Student: A tryptophan sits on a loop of this target, a C40 family peptidase, and the starting minibinder gathers several side chains around it.

The target: MASAIINTAKSYLNVPYVWGGTSVQGFDCSGFIQYVYGKHGVTLPRVTSDQYNAGTAISKSSLKPGDLVFFETYKPGASHVGIYLGNNQFIHASSGAGKVIISNLTSTYYTEHYIGSRRVLK

The starting binder: EEKYKLTPKEMAEFMRFLAKKKGMPLPDDFDLENPNSEAIIKNFLNYFKMSEKEMEELLKQFKEYLKQQ

Predicted starting complex, target first:
Amino acid sequence: MASAIINTAKSYLNVPYVWGGTSVQGFDCSGFIQYVYGKHGVTLPRVTSDQYNAGTAISKSSLKPGDLVFFETYKPGASHVGIYLGNNQFIHASSGAGKVIISNLTSTYYTEHYIGSRRVLK
Amino acid sequence: EEKYKLTPKEMAEFMRFLAKKKGMPLPDDFDLENPNSEAIIKNFLNYFKMSEKEMEELLKQFKEYLKQQ
Repeated sequence: MASAIINTAKSYLNVPYVWGGTSVQGFDCSGFIQYVYGKHGVTLPRVTSDQYNAGTAISKSSLKPGDLVFFETYKPGASHVGIYLGNNQFIHASSGAGKVIISNLTSTYYTEHYIGSRRVLK
Repeated sequence: EEKYKLTPKEMAEFMRFLAKKKGMPLPDDFDLENPNSEAIIKNFLNYFKMSEKEMEELLKQFKEYLKQQ
């Protein structure tokens, strides 16, 4: 399941970032998560903060590909989310980049803003 | 062509200003690693349903608001 989800997510690299976006014409971060997982029968909430309560809490050291990684950015609580790919990489719809990209969990920005991870796949 | 010169913190504050002005909720998410100003500006225009002219006017109002702080 995780590999299929990740392949679907990667097929949307460079799709534009659009606040409120939930389709291949443009995604925001939580819309991207909902769309990708939904294609594989995993129903997730629309909003990032609700996604942060889905599934099982996973420590950073226990991350596996397909786990969700969450960040606290411009407002209190979870306000950005991506899909862990392994090797300290995650794929996400990035407002800063304006599109779906792969980023590193070990960058200064994402290290400082990381707040937790969730496993939503069995 | 106008270029908006806002720091990352000012971009977040301008977003809050626009949301209040338009009576709209804050966007669900925002991440600012290595931001692309053109991409962010396009998202402001699209999300808040604004023309570039309206954006310029609201940015002028925002800058006046900052002066009064």

Tutor: That is the target's W19. Every structure and binding change we discuss comes from a computational model, with nothing measured. Replacements are always in the binder, and each step is compared with the parent, the best design so far.

Student: The first step is D29->M, D31->E and I40->G. D29 hydrogen-bonds to target Y17 and H80, D31 to target S94, S95 and Y110, and I40 grazes target S95. Which direction does predicted binding move?

Tutor: Downward, and the model cannot place the variant reliably. Disturbing two hydrogen-bonding aspartates may be the cause, but no single replacement can be blamed.

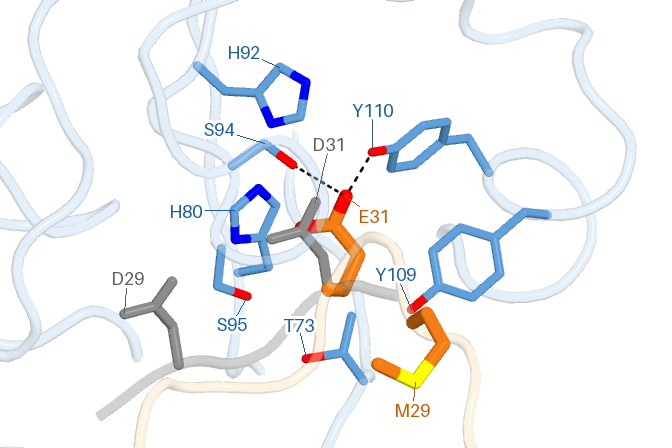
D31->E and D29->M near target H80, S94, S95 and Y110, with old side chains gray, new ones orange and target residues blue. These views use one predicted model apiece and draw its polar contacts as dashes; only those that persist from model to model count as bonds in the text.

Student: Next are A12->K, D29->S and P35->V. A12 has no lasting contact, D29 also lies against target C29, and P35 brushes target G96. Which way does the computed affinity go?

Tutor: Nowhere; it stays put. K12 reaches target Y74, and S29 keeps a hydrogen bond to Y17 while losing the one to H80. A small polar side chain seems adequate there.

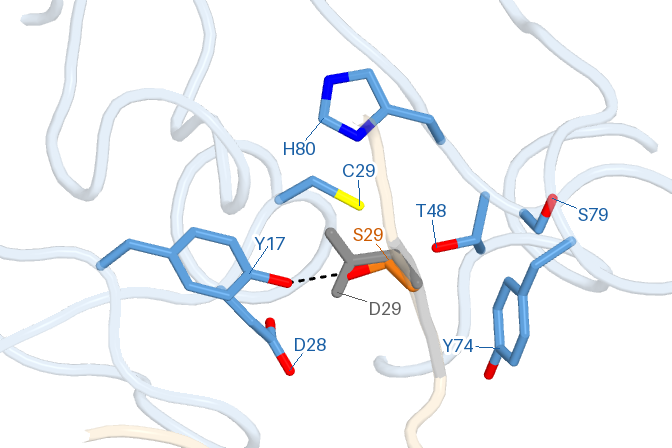
D29->S with target Y17, C29 and H80.

Student: P27 rests on target W19, with its backbone bonded to Y74 and K75. Binder Y47 also touches W19. Is the P27->K, Y47->L variant predicted to bind more strongly?

Tutor: No, it appears to bind more weakly, and its pose is uncertain. Both rings leave the tryptophan at once, and losing proline may also loosen the binder's loop.

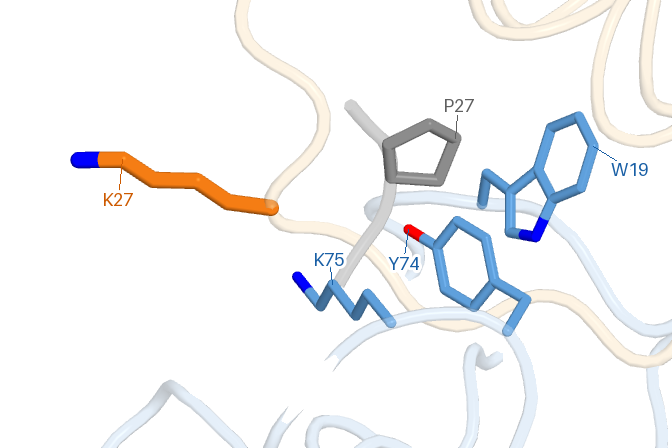
P27->K, laid onto the parent's pose, with target W19, Y74 and K75.

Student: What about P35->V alone, at that light touch on target G96? Where does modelled binding go?

Tutor: It stays about flat. The pose is too doubtful to read contacts from, so the parent remains the starting design.

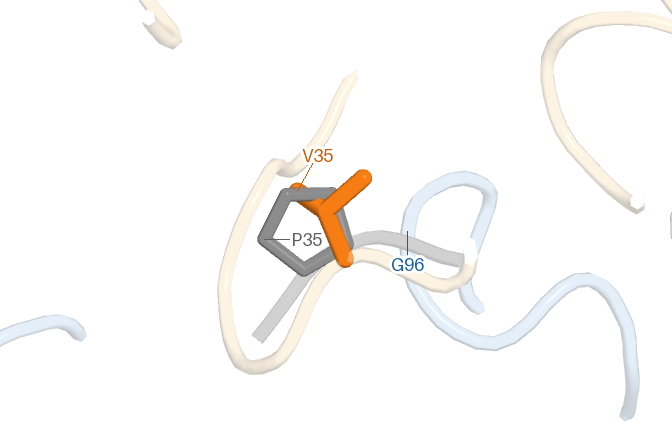
P35->V beside target G96.

Student: M11 makes no steady contact, while L32 leans on target Y109 and bonds to it through the backbone. Which direction does predicted affinity move with M11->Y and L32->V?

Tutor: Upward, and this becomes the parent. V32 keeps both Y109 contacts and adds target G96, while binder N36 meets A97. The compact, branched valine may seat the loop better. Y11 finds no steady partner, though it could contribute indirectly.

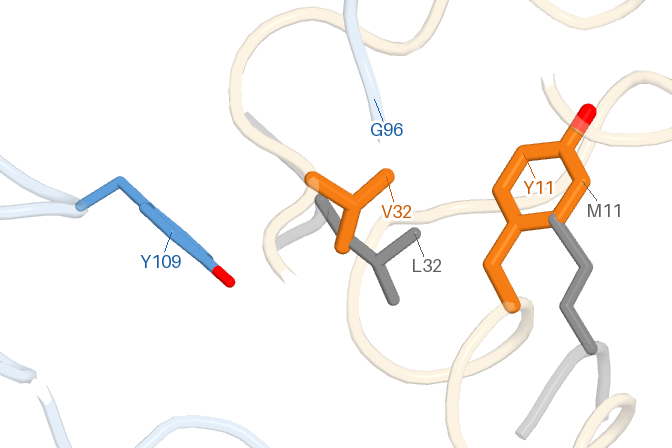
L32->V and M11->Y, with target G96 and Y109.

Student: On this parent, D29 still bonds to target Y17 and H80, and P35 skims G96. Is the D29->S, P35->V variant expected to bind more strongly?

Tutor: No, it appears comparable. S29 holds target Y17 and, through its backbone, W19, but gives up H80 and C29. Binder N43 gains a bond to the W19 backbone as V32 leaves G96, so the changes may offset each other.

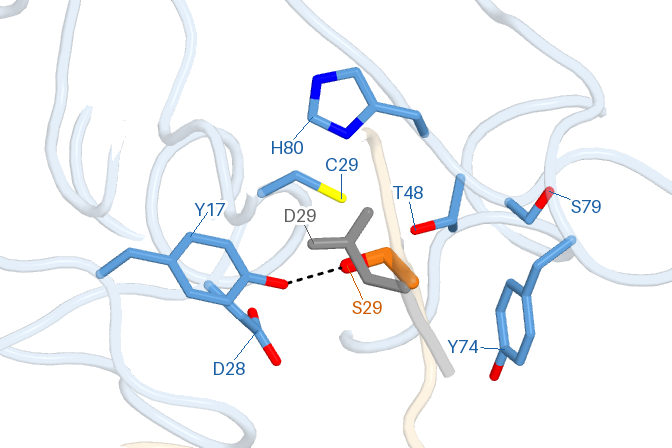
D29->S among target Y17, D28, C29 and H80.

Student: P25 has no regular partner on the target. Which way does computed binding move with P25->K?

Tutor: Nowhere much. Lysine finds no partner either. Binder D29 loses its bond to target H80 with little apparent cost, another hint that this bond is dispensable.

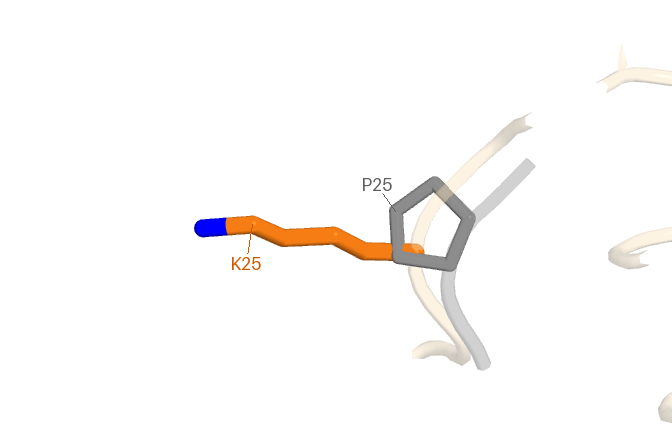
P25->K, with no target residue close enough to draw.

Student: R16, in the first helix, hydrogen-bonds to the backbone of target Y74, and N34 just reaches G96. What happens to predicted affinity with R16->F and N34->K?

Tutor: It rises, and both carry forward. F16 lies against Y74, while K34 only brushes G96. An aromatic ring covering the tyrosine plausibly offers more than a flexible arginine's hydrogen bond, although the two replacements are not separated.

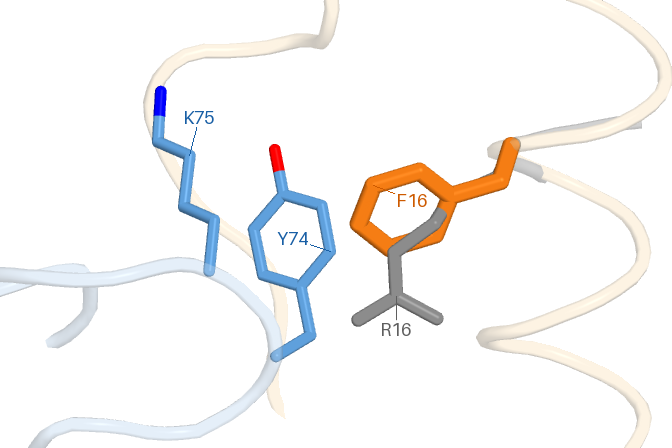
R16->F with target Y74 and K75.

Student: Now D29->V, A39->L and F44->M. D29 has its bonds to target Y17 and H80, A39 grazes A97 and G98, and F44 sits against W19. Is this variant predicted to bind more strongly?

Tutor: No, it appears much weaker, with no dependable pose. Valine's side chain cannot hydrogen-bond, leucine may crowd the target's loop, and methionine removes a ring from W19. Any of these could contribute.

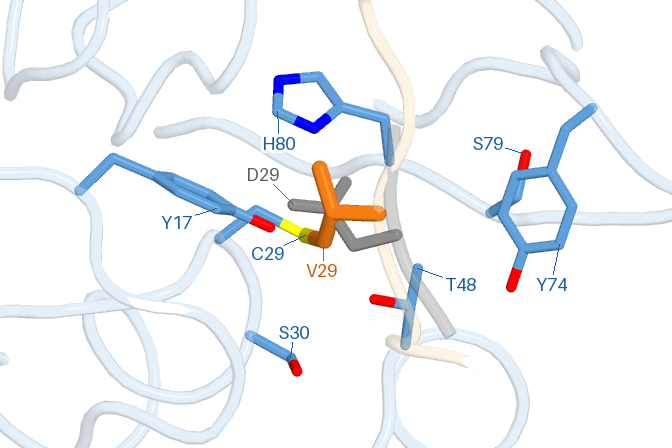
D29->V with target Y17, C29, S30 and H80.

Student: A12 now lightly touches target Y74, and P27 and F44 both contact W19. Which direction does modelled binding move with A12->K, P27->M and F44->V?

Tutor: Sharply downward, and the placement is unreliable. Methionine and valine are hydrophobic, so I suspect that the ring shapes beside W19 matter as well as their nonpolar character.

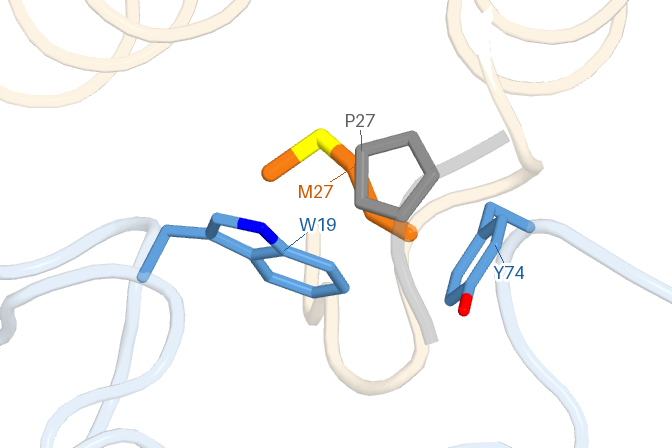
P27->M with target W19 and Y74.

Student: M15 and F30 each touch target W19 and Y74, and D31 bonds to S94, S95 and Y110. Where does computed affinity go with M15->Q, F30->W and D31->R?

Tutor: Far down, again without a trustworthy pose. Glutamine brings polarity to an aromatic patch, tryptophan adds bulk, and arginine puts a long positive side chain where a short acid sat. Their effects cannot be untangled.

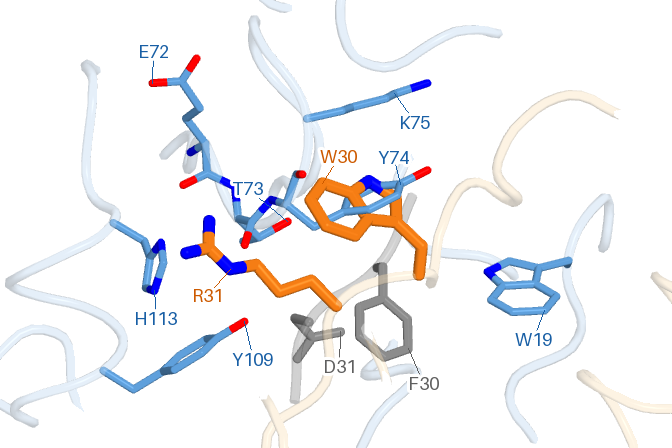
D31->R and F30->W, laid onto the parent's pose, with target W19, T73, Y74 and Y109.

Student: Take A12->K by itself, where alanine grazes target Y74. Is it predicted to bind more strongly?

Tutor: No, it appears comparable. Lysine lies along Y74 without evident benefit. That suggests the earlier drop involving it comes from P27->M, F44->V or both.

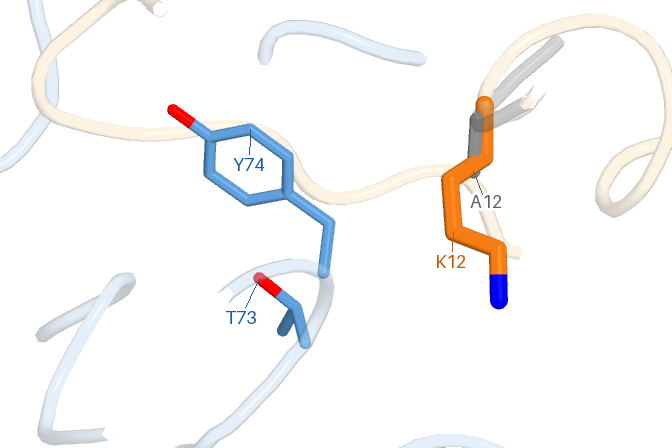
A12->K with target T73 and Y74.

Student: E33 bonds to target S107 and rests against Y109 and Y110. D31 has its hydrogen-bond network, and F44 its W19 contact. Which way does predicted binding move with D31->E, E33->S and F44->T?

Tutor: Steeply downward, and the model settles on no clear pose. Glutamate keeps the charge at 31, but its extra carbon may misplace the carboxylate. The smaller residues at 33 and 44 probably surrender contact too.

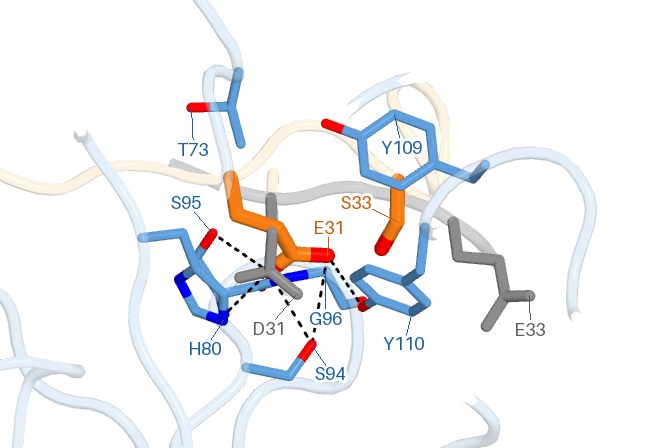
D31->E and E33->S with target S94, S95, Y109 and Y110.

Student: D29 bonds to target Y17 and H80, and Y47 touches W19. Which direction does modelled affinity move with D29->E and Y47->L?

Tutor: Nowhere; it holds level. E29 trades those partners for bonds to target S30 and the C29 backbone, close to the like-charged target D28. L47 still touches W19, though binder M15 loses it. Leucine seems acceptable at 47, which makes P27->K the likelier culprit in their earlier pairing.

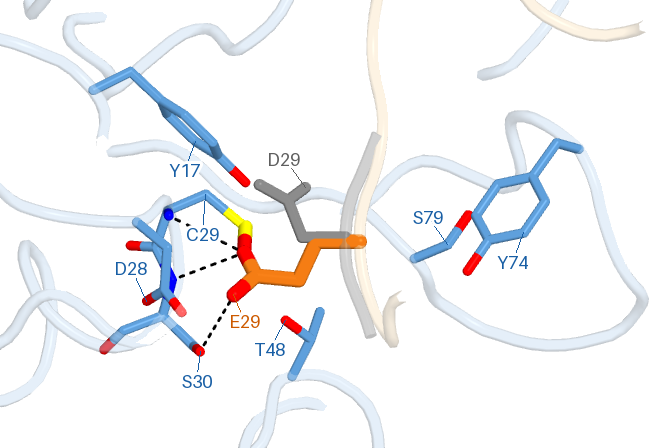
D29->E with target Y17, D28, C29 and S30.

Student: P35 still just touches target G96. On the present parent, is the P35->V variant predicted to bind more strongly?

Tutor: Yes, it appears to bind far more strongly, and it becomes the parent. Valine itself still only skims G96, but binder K34 now meets target A97 and I101, and A12 settles against Y74, while V32 loses G96. Removing proline may let the loop present K34. That would fit the flat results earlier, when position 34 is asparagine, though the parents differ elsewhere too.

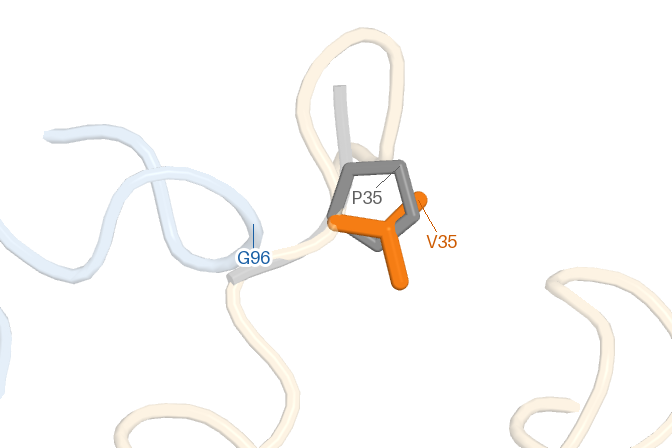
P35->V next to target G96.

Student: The binder's D28 bonds to target S30 and T48 and touches V47, near the target's own D28. I40 rests on target G96. Where does computed binding go with D28->Y and I40->H?

Tutor: A long way down, with the pose in doubt. Tyrosine removes a like-charge pairing, but probably sacrifices the hydrogen bonds and crowds the site. The more polar histidine may share the blame.

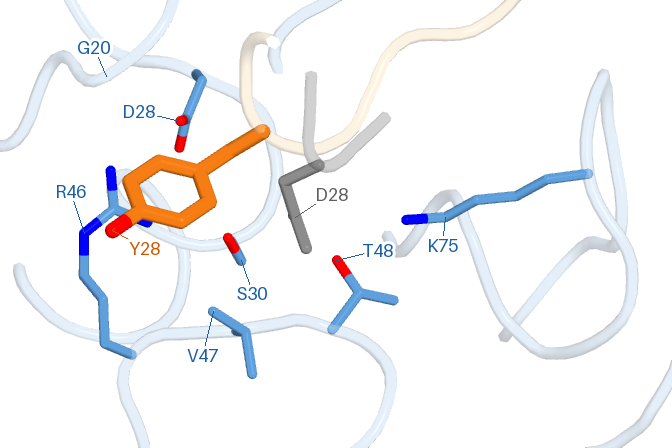
D28->Y with target D28, S30, V47 and T48.

Student: E13 and P25 lack steady contacts, while D29 bonds to target Y17 and H80 near target D28. Which direction does predicted affinity move with E13->D, P25->K and D29->S?

Tutor: Upward, so all three are kept. D13 and K25 stay clear of the target. S29 retains the Y17 bond and the backbone bond to W19 while removing a negative charge near target D28. That relief may help, but earlier variants with S29 or K25 are level, so the contacts do not fully explain the gain.

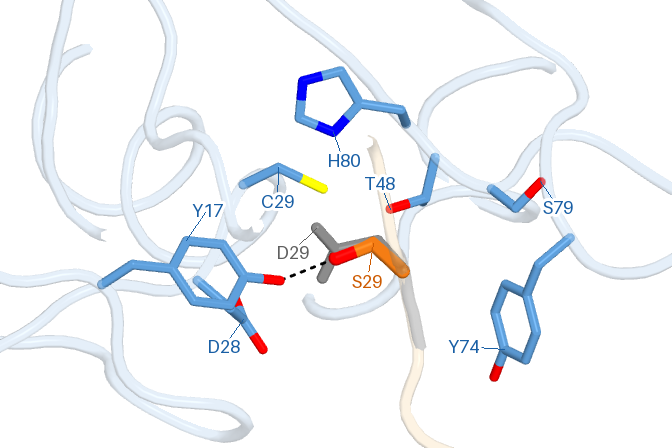
D29->S near target Y17, D28 and H80.

Student: Which design is best overall?

Tutor: This last one, with a confidently modelled interface and far stronger predicted binding than the start. It carries M11->Y, E13->D, R16->F, P25->K, D29->S, L32->V, N34->K and P35->V.

Its sequence: EEKYKLTPKEYADFMFFLAKKKGMKLPDSFDVEKVNSEAIIKNFLNYFKMSEKEMEELLKQFKEYLKQQ

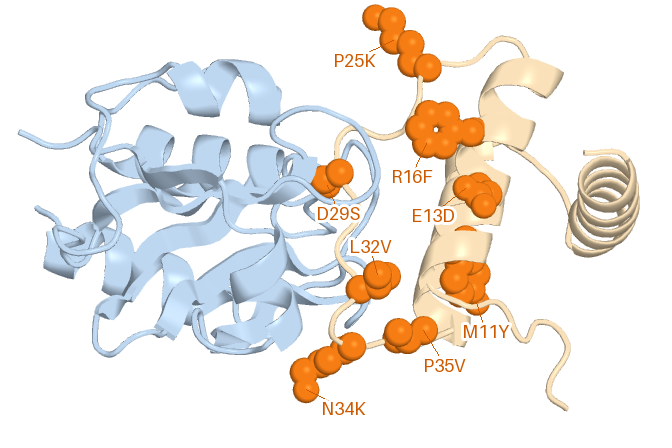
The final complex, with the target pale blue, the binder pale orange and side chains that differ from the start as orange spheres.

Student: So what does this target want from a binder?

Tutor: The predictions favor nonpolar cover for its W19 and Y74, supplied by binder M15, F16, P27, F30 and F44, with tyrosine or leucine at 47. Along the binder's loop, they favor aspartate at 28 for target S30 and T48, aspartate at 31 for S94, S95 and Y110, and glutamate at 33 for S107. Position 29 suits a hydrogen-bonding side chain, whether serine, aspartate or glutamate. Valine at 32 fits against target Y109, and valine at 35 is favored with K34, which reaches A97 and I101.

They argue against hydrophobic residues at 29, larger side chains at 28, 30 or 31, and giving up P27 or F44. Each of those warnings rests on combined replacements with uncertain poses, so none is established for a single position.